A binder for this site on the small subunit of nitrite reductase (NAD(P)H) from Paenibacillaceae faces a mixed chemical problem: hydrophobic side chains on strands and loops lie among charged groups and exposed backbone. Covering the former sheds water, while burying the latter is costly unless they find partners.

Target sequence: MLDAGKPDEYPIGLGREVRAGSLSVAVFRASGGRWYALENKTPHAKGGSLAEAIVSGDYLYCPVRDLKIALGSGEVQAPDTGQVRTFDIRVEDNRVRISIPKQS

Starting minibinder, 93 residues: MIKFLKKLDKDSPADRKFINLIKFFIKQFKQRIGEELVPKFEKELDKKLQKYGKDNAFEVIKEVMKEFGIDDPELEADIKQNYDIFLELKKQE

Predicted complex (target, then binder):
């Protein structure tokens, strides 16, 4: 489990980068007590940080390529295409914890 | 075209958040007013941002929404949420 700090560090709508080795994860707190973790990489070649995107409801708006991305699934919304990797996230013992798949 | 955004410092986290917020607002608002009004909307938004600055931009956005006859509480709430993040980032600079 990756530890991303305390819930109080995340105002609603704020995205934060949390690193796990070479993996960069964007963590978002949304309204309604919902939390999301996505790979901090836009789905297009131009790159850029997804953590700076605008949270609107259950979606991210990424202004670099004018993309709308569903927070829960990581799916880029029509008319565009693409997918962002998502990770399980939960708040437990006043800590934000993210499940990063480990192979053994 | 929003010329006001060209004045902002892209090395500032607060200014980057503000730029992203204005781009978000423009995208959402275009869907509500249709294409033929877009040039007038962008001109009016830029004029007000030039006059009142980023520290009054939430009031500017509300005024522009009203002027174009758009009453969208969900959009307004999304803007307010992200504008408050901008203000917080600015305090930290």
């Amino acid at each position: 489990m990756l530890d991303a700090g305390k819930p109080d560090e995340y105002p609603i709508g704020l995205g934060r980068e949390v690193r796990a080795g070479s993996l960069s994860v964007a963590v978002f707190r949304a309204s309604g007590g919902r939390w999301y973790a996505l790979e901090n990489k836009t789905p297009h070649a131009k790159g850029g940080s997804l953590a700076e995107a605008i949270v609107s409801g259950d979606y991210l708006y990424c202004p670099v390529r004018d993309l709308k991305i569903a927070l829960g699934s990581g799916e880029v919304q029509a008319p565009d295409t693409g997918q962002v990797r998502t990770f399980d996230i939960r708040v437990e013992d006043n800590r934000v914890r993210i499940s990063i798949p480990k192979q053994s | 075209m929003i010329k006001f955004l060209k004045k902002l410092d892209k090395d500032s986290p607060a200014d980057r958040k503000f730029i992203n917020l204005i781009k978000f607002f423009i995208k959402q608002f275009k869907q509500r007013i249709g294409e033929e009004l877009v040039p007038k909307f962008e001109k009016e938004l830029d004029k007000k941002l030039q006059k009142y600055g980023k520290d009054n931009a939430f009031e500017v956005i509300k005024e522009v929404m009203k002027e174009f006859g758009i009453d969208d509480p969900e959009l307004e709430a999304d803007i307010k949420q992200n504008y408050d993040i901008f203000l917080e980032l600015k305090k930290q600079e």

Structures and outcomes alike are computed by a prediction model, not measured in an assay.

The binder's helix 2 runs across the target's Glu52, Ile54, Tyr61, Pro63 and Asp66, while helix 5 meets its Ile54 to Ser56 strand and Ile12 to Leu14 loop. Each trial is compared with the parent sequence, the best design so far, and its replacements are kept only if it improves on that sequence.

## Trial 1

What is the predicted binding outcome of R16A?

Prediction: A large reduction. The binder's Arg16, on helix 2, forms a salt bridge with target Glu52. Alanine has neither the charge nor the reach, and the model can no longer place the binder reliably, suggesting that this pairing anchors it.

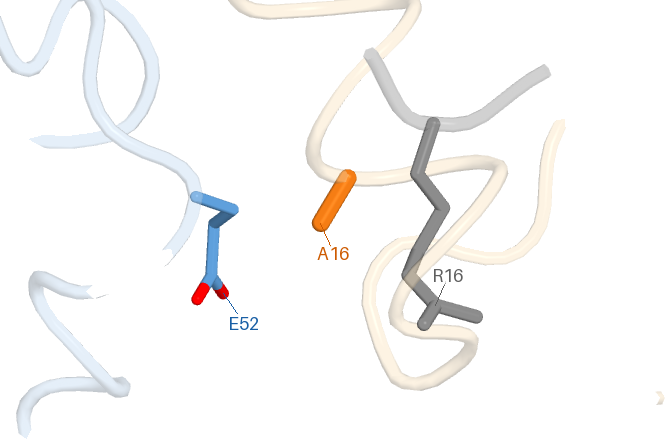
R16A is shown beside target Glu52, with the old side chain gray, the new one orange and the target's residues blue. These views use one predicted model apiece and draw its polar contacts as dashes; the text counts only contacts that most of the models share.

## Trial 2

What impact does Q81F have on modelled binding strength?

Prediction: It decreases. Gln81, on binder helix 5, rests against target Ile12. With phenylalanine the docking becomes uncertain, so a rigid ring may fit poorly here despite the hydrophobic neighbor.

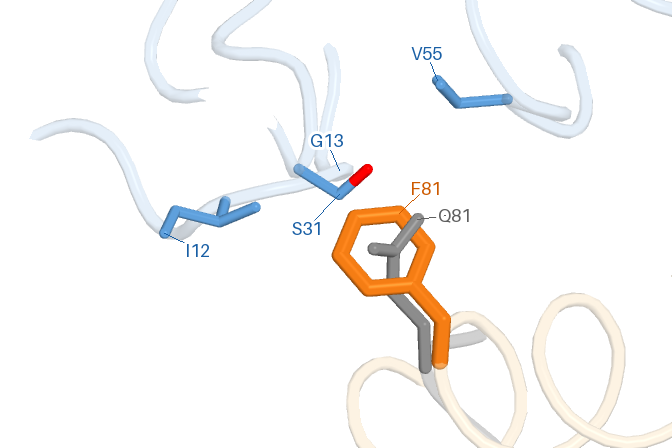
Q81F is shown with target Ile12, Gly13 and Val55.

## Trial 3

By your best estimate, does R16Y + L21F + Q81Y + N82M strengthen, weaken or preserve binding?

Prediction: It weakens binding greatly, and no dependable complex emerges. Tyrosine cannot reproduce the salt bridge to target Glu52, and methionine lacks the amide with which binder Asn82 hydrogen-bonds to the target's Val55 backbone. Either loss could contribute.

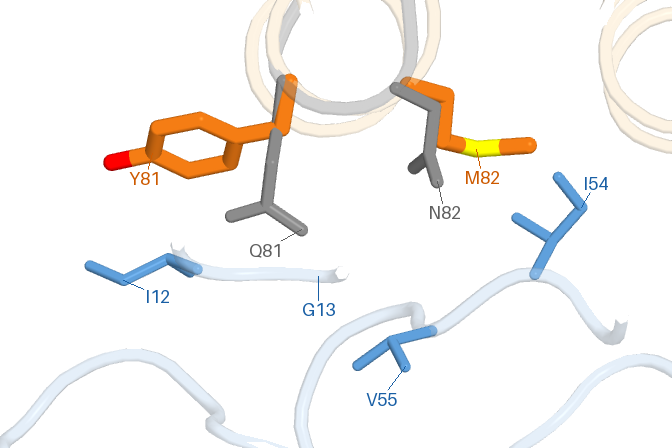
Q81Y + N82M is laid onto the parent's pose near target Ile12, Ile54 and Val55.

## Trial 4

Assume F24W + K27Y + D78S + Q81R is introduced. Is binding predicted to drop?

Prediction: Yes, sharply. In the parent sequence, Phe24 covers target Ile54, Ser56 and Tyr61, Lys27 pairs with target Asp66, and Asp78 hydrogen-bonds to target Ser56. With both helices altered and no reliable placement, the cause cannot be isolated.

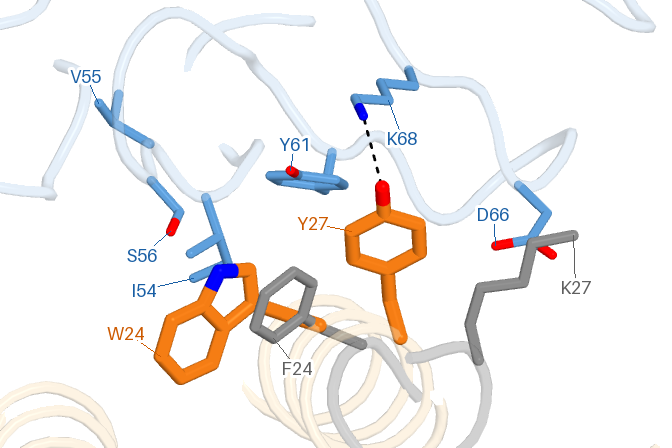
F24W + K27Y is shown with target Ile54, Tyr61 and Asp66.

## Trial 5

Does R16Y + F24Q + D78N + I85H hurt or help predicted binding?

Prediction: It hurts badly, leaving the docking unresolved. Target Glu52 loses its charged partner, while binder Phe24 and Ile85, the latter lying against target Gly13 and Leu14, become polar. That probably covers the hydrophobic surfaces less well.

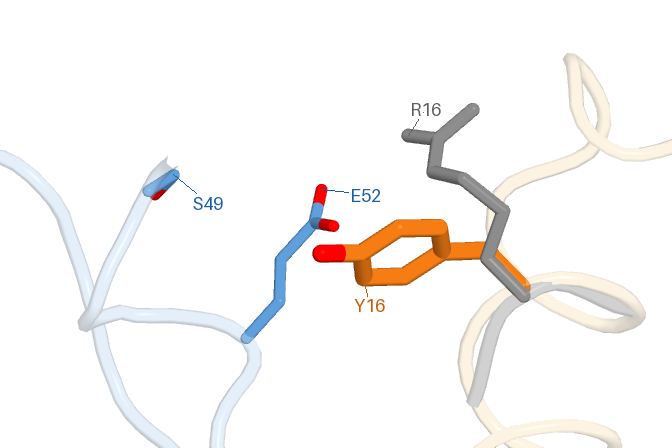
R16Y is laid onto the parent's pose near target Ser49 and Glu52.

## Trial 6

What would you expect from K27W?

Prediction: Expect much stronger binding. Lys27, on binder helix 2, forms a salt bridge with target Asp66, whereas tryptophan lies against target Tyr61 and Lys68. Its broad ring plausibly gains more from burying surface than an exposed ion pair provides. K27W joins the parent sequence.

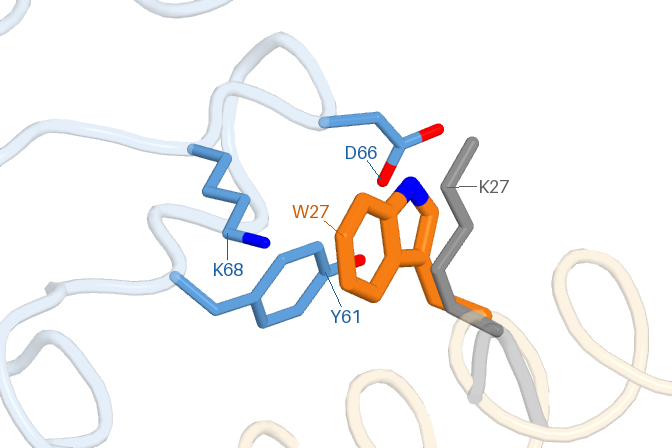
K27W is shown with target Tyr61, Asp66 and Lys68.

## Trial 7

What is the predicted binding outcome of P13R + K17H + K30R + Q81M?

Prediction: An improvement. Binder Pro13 has no lasting contact, but Arg13 forms a salt bridge with target Glu52 and takes over the packing there from binder Arg16. Elsewhere on the binder, His17 only grazes target Ile54, Arg30 stays off the interface, and Met81 keeps target Gly13 but loses Ile12. Binder Trp27 and Leu89 also reach target Leu67 and Leu14, respectively. The added salt bridge is a plausible but unisolated cause. All four replacements carry forward.

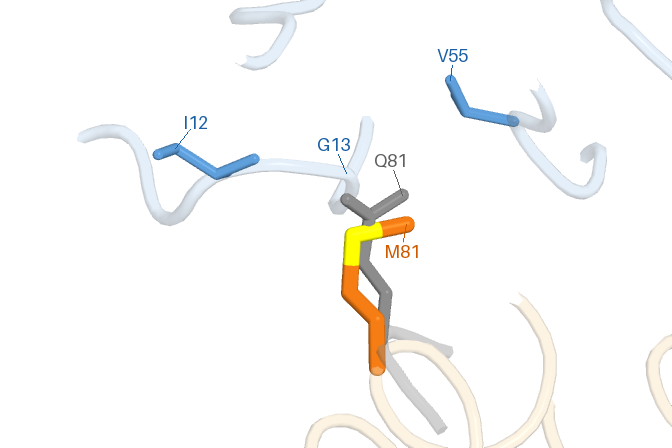
Q81M is shown with target Ile12, Gly13 and Val55.

## Trial 8

Would you estimate that L21Y + F24I + D78I + I85M strengthens, weakens or preserves binding?

Prediction: It weakens binding greatly. Isoleucine cannot keep binder Asp78's hydrogen bond to target Ser56, and binder Ile24 also loses touch with that serine. The binder shifts, giving up contact with target Gly13 and the bond to the Val55 backbone, which suggests that helix 5 is poorly seated.

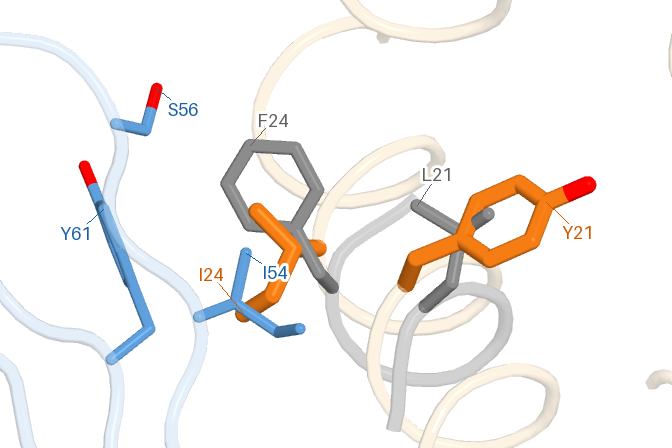
F24I + L21Y is shown with target Ile54, Ser56 and Tyr61.

## Trial 9

With K23Y + F24W + I85L + L89A, is binding predicted to drop?

Prediction: Yes, steeply. Binder Trp24 and Leu85 keep their predecessors' partners, but Tyr23 leaves target Pro63 and Ala89 falls short of target Leu14. Binder Asn82 also loses its bond to the target backbone. A new hydrogen bond from binder Arg13 to the target's Gly15 backbone apparently cannot compensate.

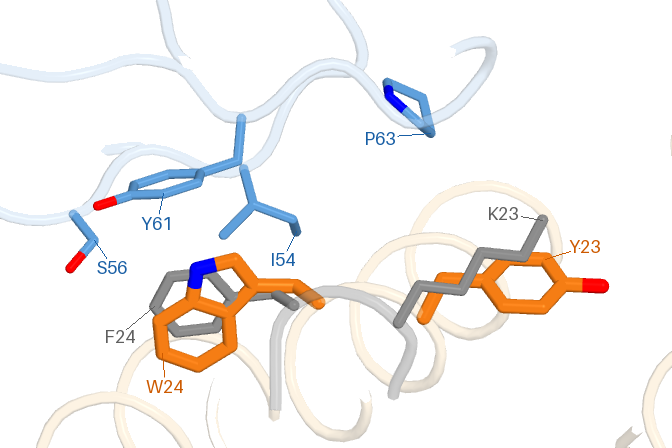
F24W + K23Y is shown with target Ile54, Tyr61 and Pro63.

## Trial 10

Does R13Y + L21Q + K23H + D78M hurt or help modelled binding?

Prediction: It hurts severely, and the binder's position becomes uncertain. The replacements remove a salt bridge to target Glu52 and the carboxylate that bonds to target Ser56, probably loosening both helices.

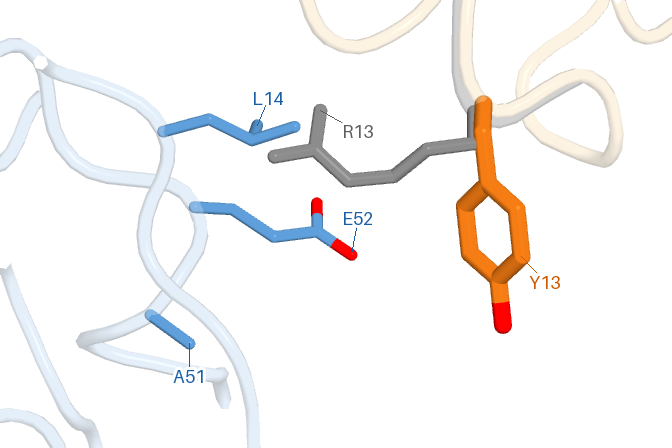
R13Y is laid onto the parent's pose near target Leu14, Ala51 and Glu52.

## Trial 11

What would you expect if F24L were applied?

Prediction: Expect much weaker binding. Leucine still meets target Ile54, Ser56 and Tyr61, and binder His17 gains contact with Ile54, yet binder Trp27 loses its contacts with target Asp66 and Leu67. Hydrophobicity alone seems insufficient: the flat phenyl ring may both fill this patch and help position the tryptophan one turn away.

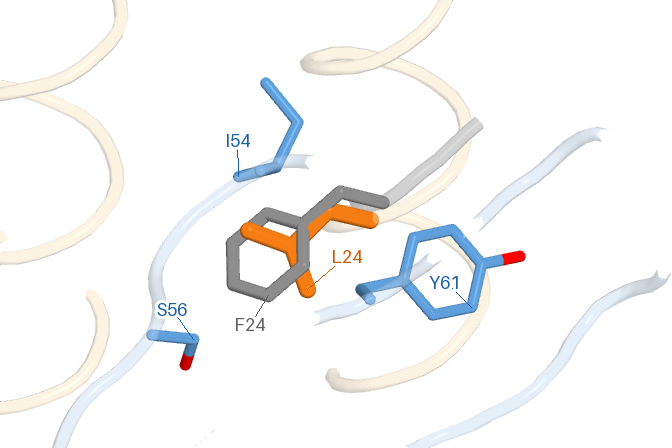
F24L is shown with target Ile54, Ser56 and Tyr61.

## Trial 12

What is the computed binding outcome of R13H + N20R + W27K + N82L?

Prediction: A large reduction, with no trustworthy complex. This reverses the favorable K27W and removes binder Asn20 and Asn82, which hydrogen-bond to the target backbone at Glu52 and Val55. Mostly neutral histidine is also an unlikely substitute for binder Arg13.

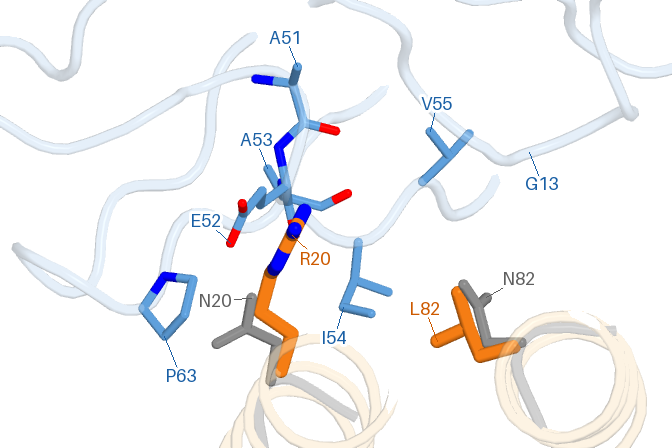
N20R + N82L is laid onto the parent's pose near target Glu52, Ile54 and Val55.

## Trial 13

How does R16K + N20W + I85M + L89K affect predicted binding strength?

Prediction: It falls sharply. Tryptophan may crowd the space where binder Asn20 meets target Ile54 and Pro63, and lysine replaces binder Leu89 beside hydrophobic target Leu14. Without a reliable structure, both explanations are tentative.

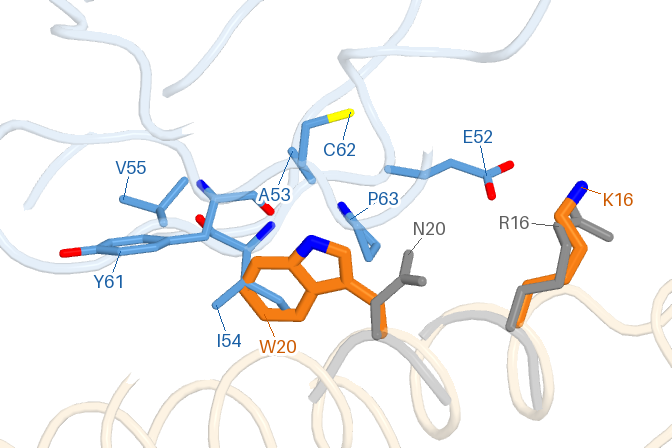
N20W + R16K is laid onto the parent's pose near target Glu52, Ile54 and Pro63.

## Trial 14

Is L21K + F24L + Q28F + N82D expected to strengthen, weaken or preserve binding?

Prediction: It weakens binding greatly, and the docking is unsettled. F24L is already unfavorable alone. Aspartate also lacks the hydrogen-bond donor of binder Asn82, which may cost the link to target Val55.

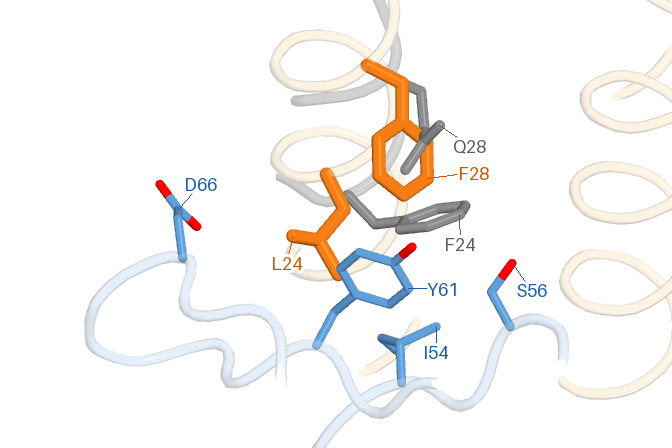
F24L + Q28F is shown with target Ile54, Tyr61 and Asp66.

## Trial 15

Assume R16E + W27F + M81F + L89F is introduced. Is binding predicted to drop?

Prediction: Yes, heavily. Glutamate at binder position 16 probably repels target Glu52, where arginine attracts it. The model finds no convincing arrangement, so the roles of the three phenylalanines remain unclear.

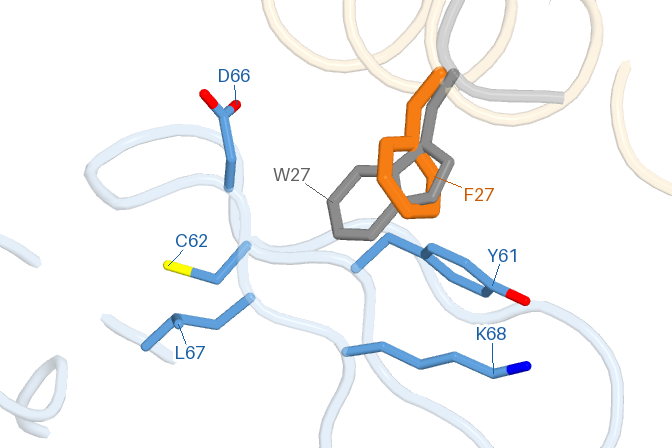
W27F is laid onto the parent's pose near target Tyr61, Asp66, Leu67 and Lys68.

## Trial 16

Does K3E + H17F + W27F + I33M hurt or help predicted binding?

Prediction: Neither, so the parent sequence stays. Binder Phe27 keeps target Tyr61 and Asp66 but misses Leu67 and Lys68, while binder Phe17 gains packing against target Leu14 and Ile54. These changes may roughly cancel. The other two replacements lie outside the interface.

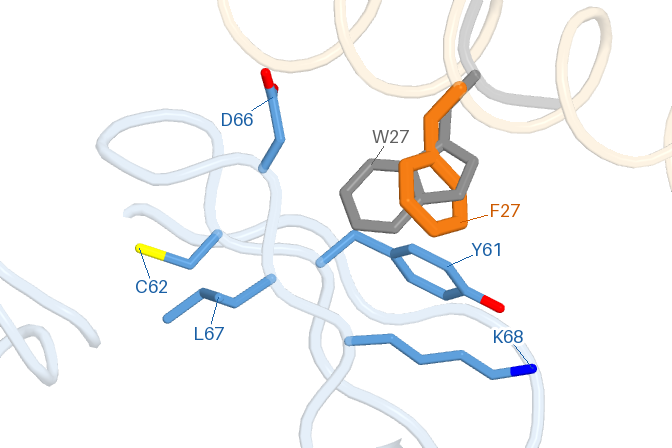
W27F is shown with target Tyr61, Asp66, Leu67 and Lys68.

## Trial 17

What would you expect from R13K + H17Y + N20R + D78N?

Prediction: Expect far weaker binding, with no clear docking. Although R13K and D78N look conservative, they alter the groups meeting target Glu52 and Ser56, while N20R replaces a short backbone-binding amide. Together they may upset the polar geometry.

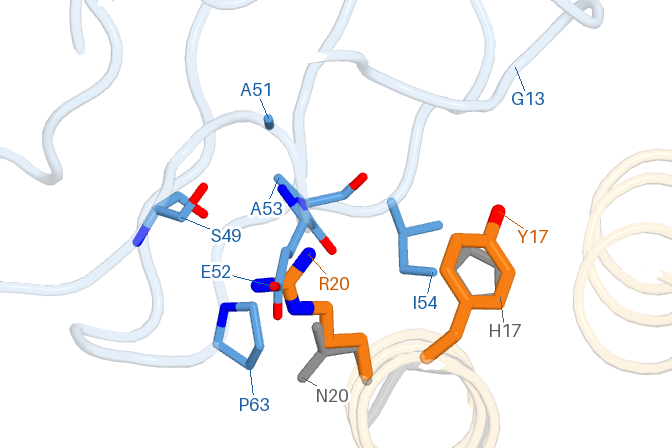
N20R + H17Y is laid onto the parent's pose near target Glu52, Ile54 and Pro63.

## Trial 18

What is the predicted binding outcome of I2L + N20R + Q28H + Q92K?

Prediction: A reduction. Binder Arg20 keeps target Ile54 and Pro63 but trades the hydrogen bond to the Glu52 backbone for a salt bridge, and binder Trp27 loses target Leu67. The other replaced positions make little or no contact, so N20R is the likeliest cause, though it is not isolated.

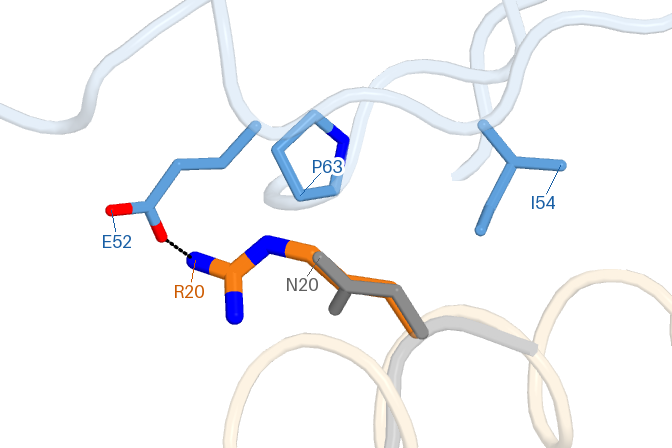
N20R is shown with target Glu52, Ile54 and Pro63.

## Trial 19

What impact does R16Y + F24Y + W27Y + L89I have on modelled binding strength?

Prediction: It decreases greatly, and the placement is doubtful. Binder positions 24 and 27 stay aromatic, but target Glu52 loses a charged partner, and the hydroxyl of binder Tyr24 may be costly to bury.

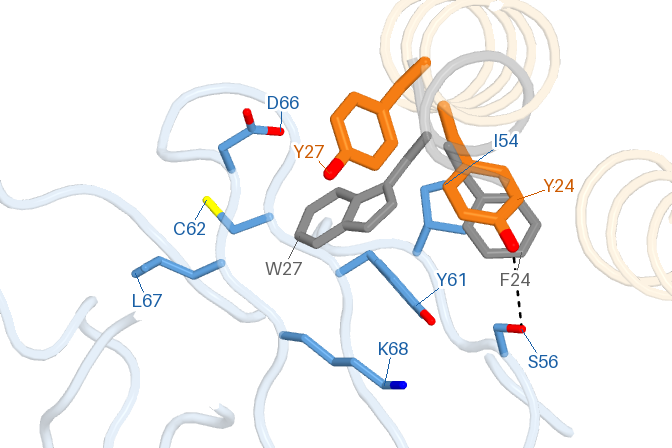
F24Y + W27Y is shown with target Ile54, Ser56, Tyr61 and Lys68.

## The resulting design

The best design carries P13R + K17H + K27W + K30R + Q81M and is predicted to bind far better than the start, with a confidently modelled interface.

Final sequence: MIKFLKKLDKDSRADRHFINLIKFFIWQFRQRIGEELVPKFEKELDKKLQKYGKDNAFEVIKEVMKEFGIDDPELEADIKMNYDIFLELKKQE

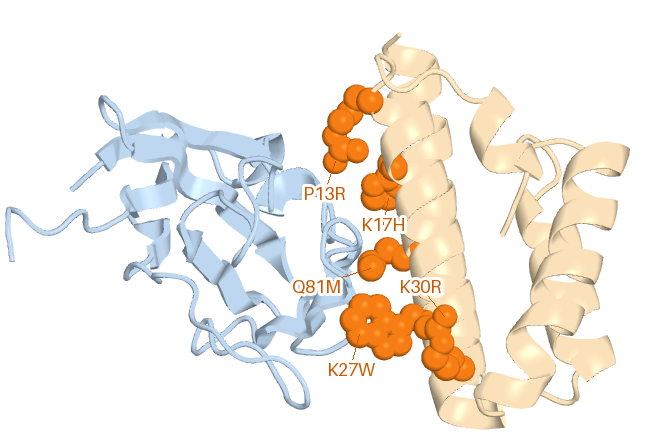
The final complex shows the target in pale blue and the binder in pale orange, with side chains that differ from the start as orange spheres.

## What this target wants

On binder helix 2, the predictions favor an aromatic pair: Phe24 over target Ile54, Ser56 and Tyr61, and Trp27 across target Tyr61 and Asp66 to Lys68. Phenylalanine at binder position 27 appears tolerable in a combination that includes Phe17. Target Glu52 is best met by binder arginines at 13 and 16, with Asn20 bonding to its backbone and Lys23 nearby against target Pro63.

On binder helix 5, they favor short polar side chains, Asp78 for target Ser56 and Asn82 for the target's Val55 backbone, and nonpolar Met81, Ile85 and Leu89 along the target's Gly13 and Leu14. These preferences rest on combined replacements and are less certain.

Single replacements argue against alanine at binder position 16, leucine at 24 and phenylalanine at 81. More tentatively, the predictions disfavor negative charge facing target Glu52 and bulky substitutes for the binder's short hydrogen-bonding residues.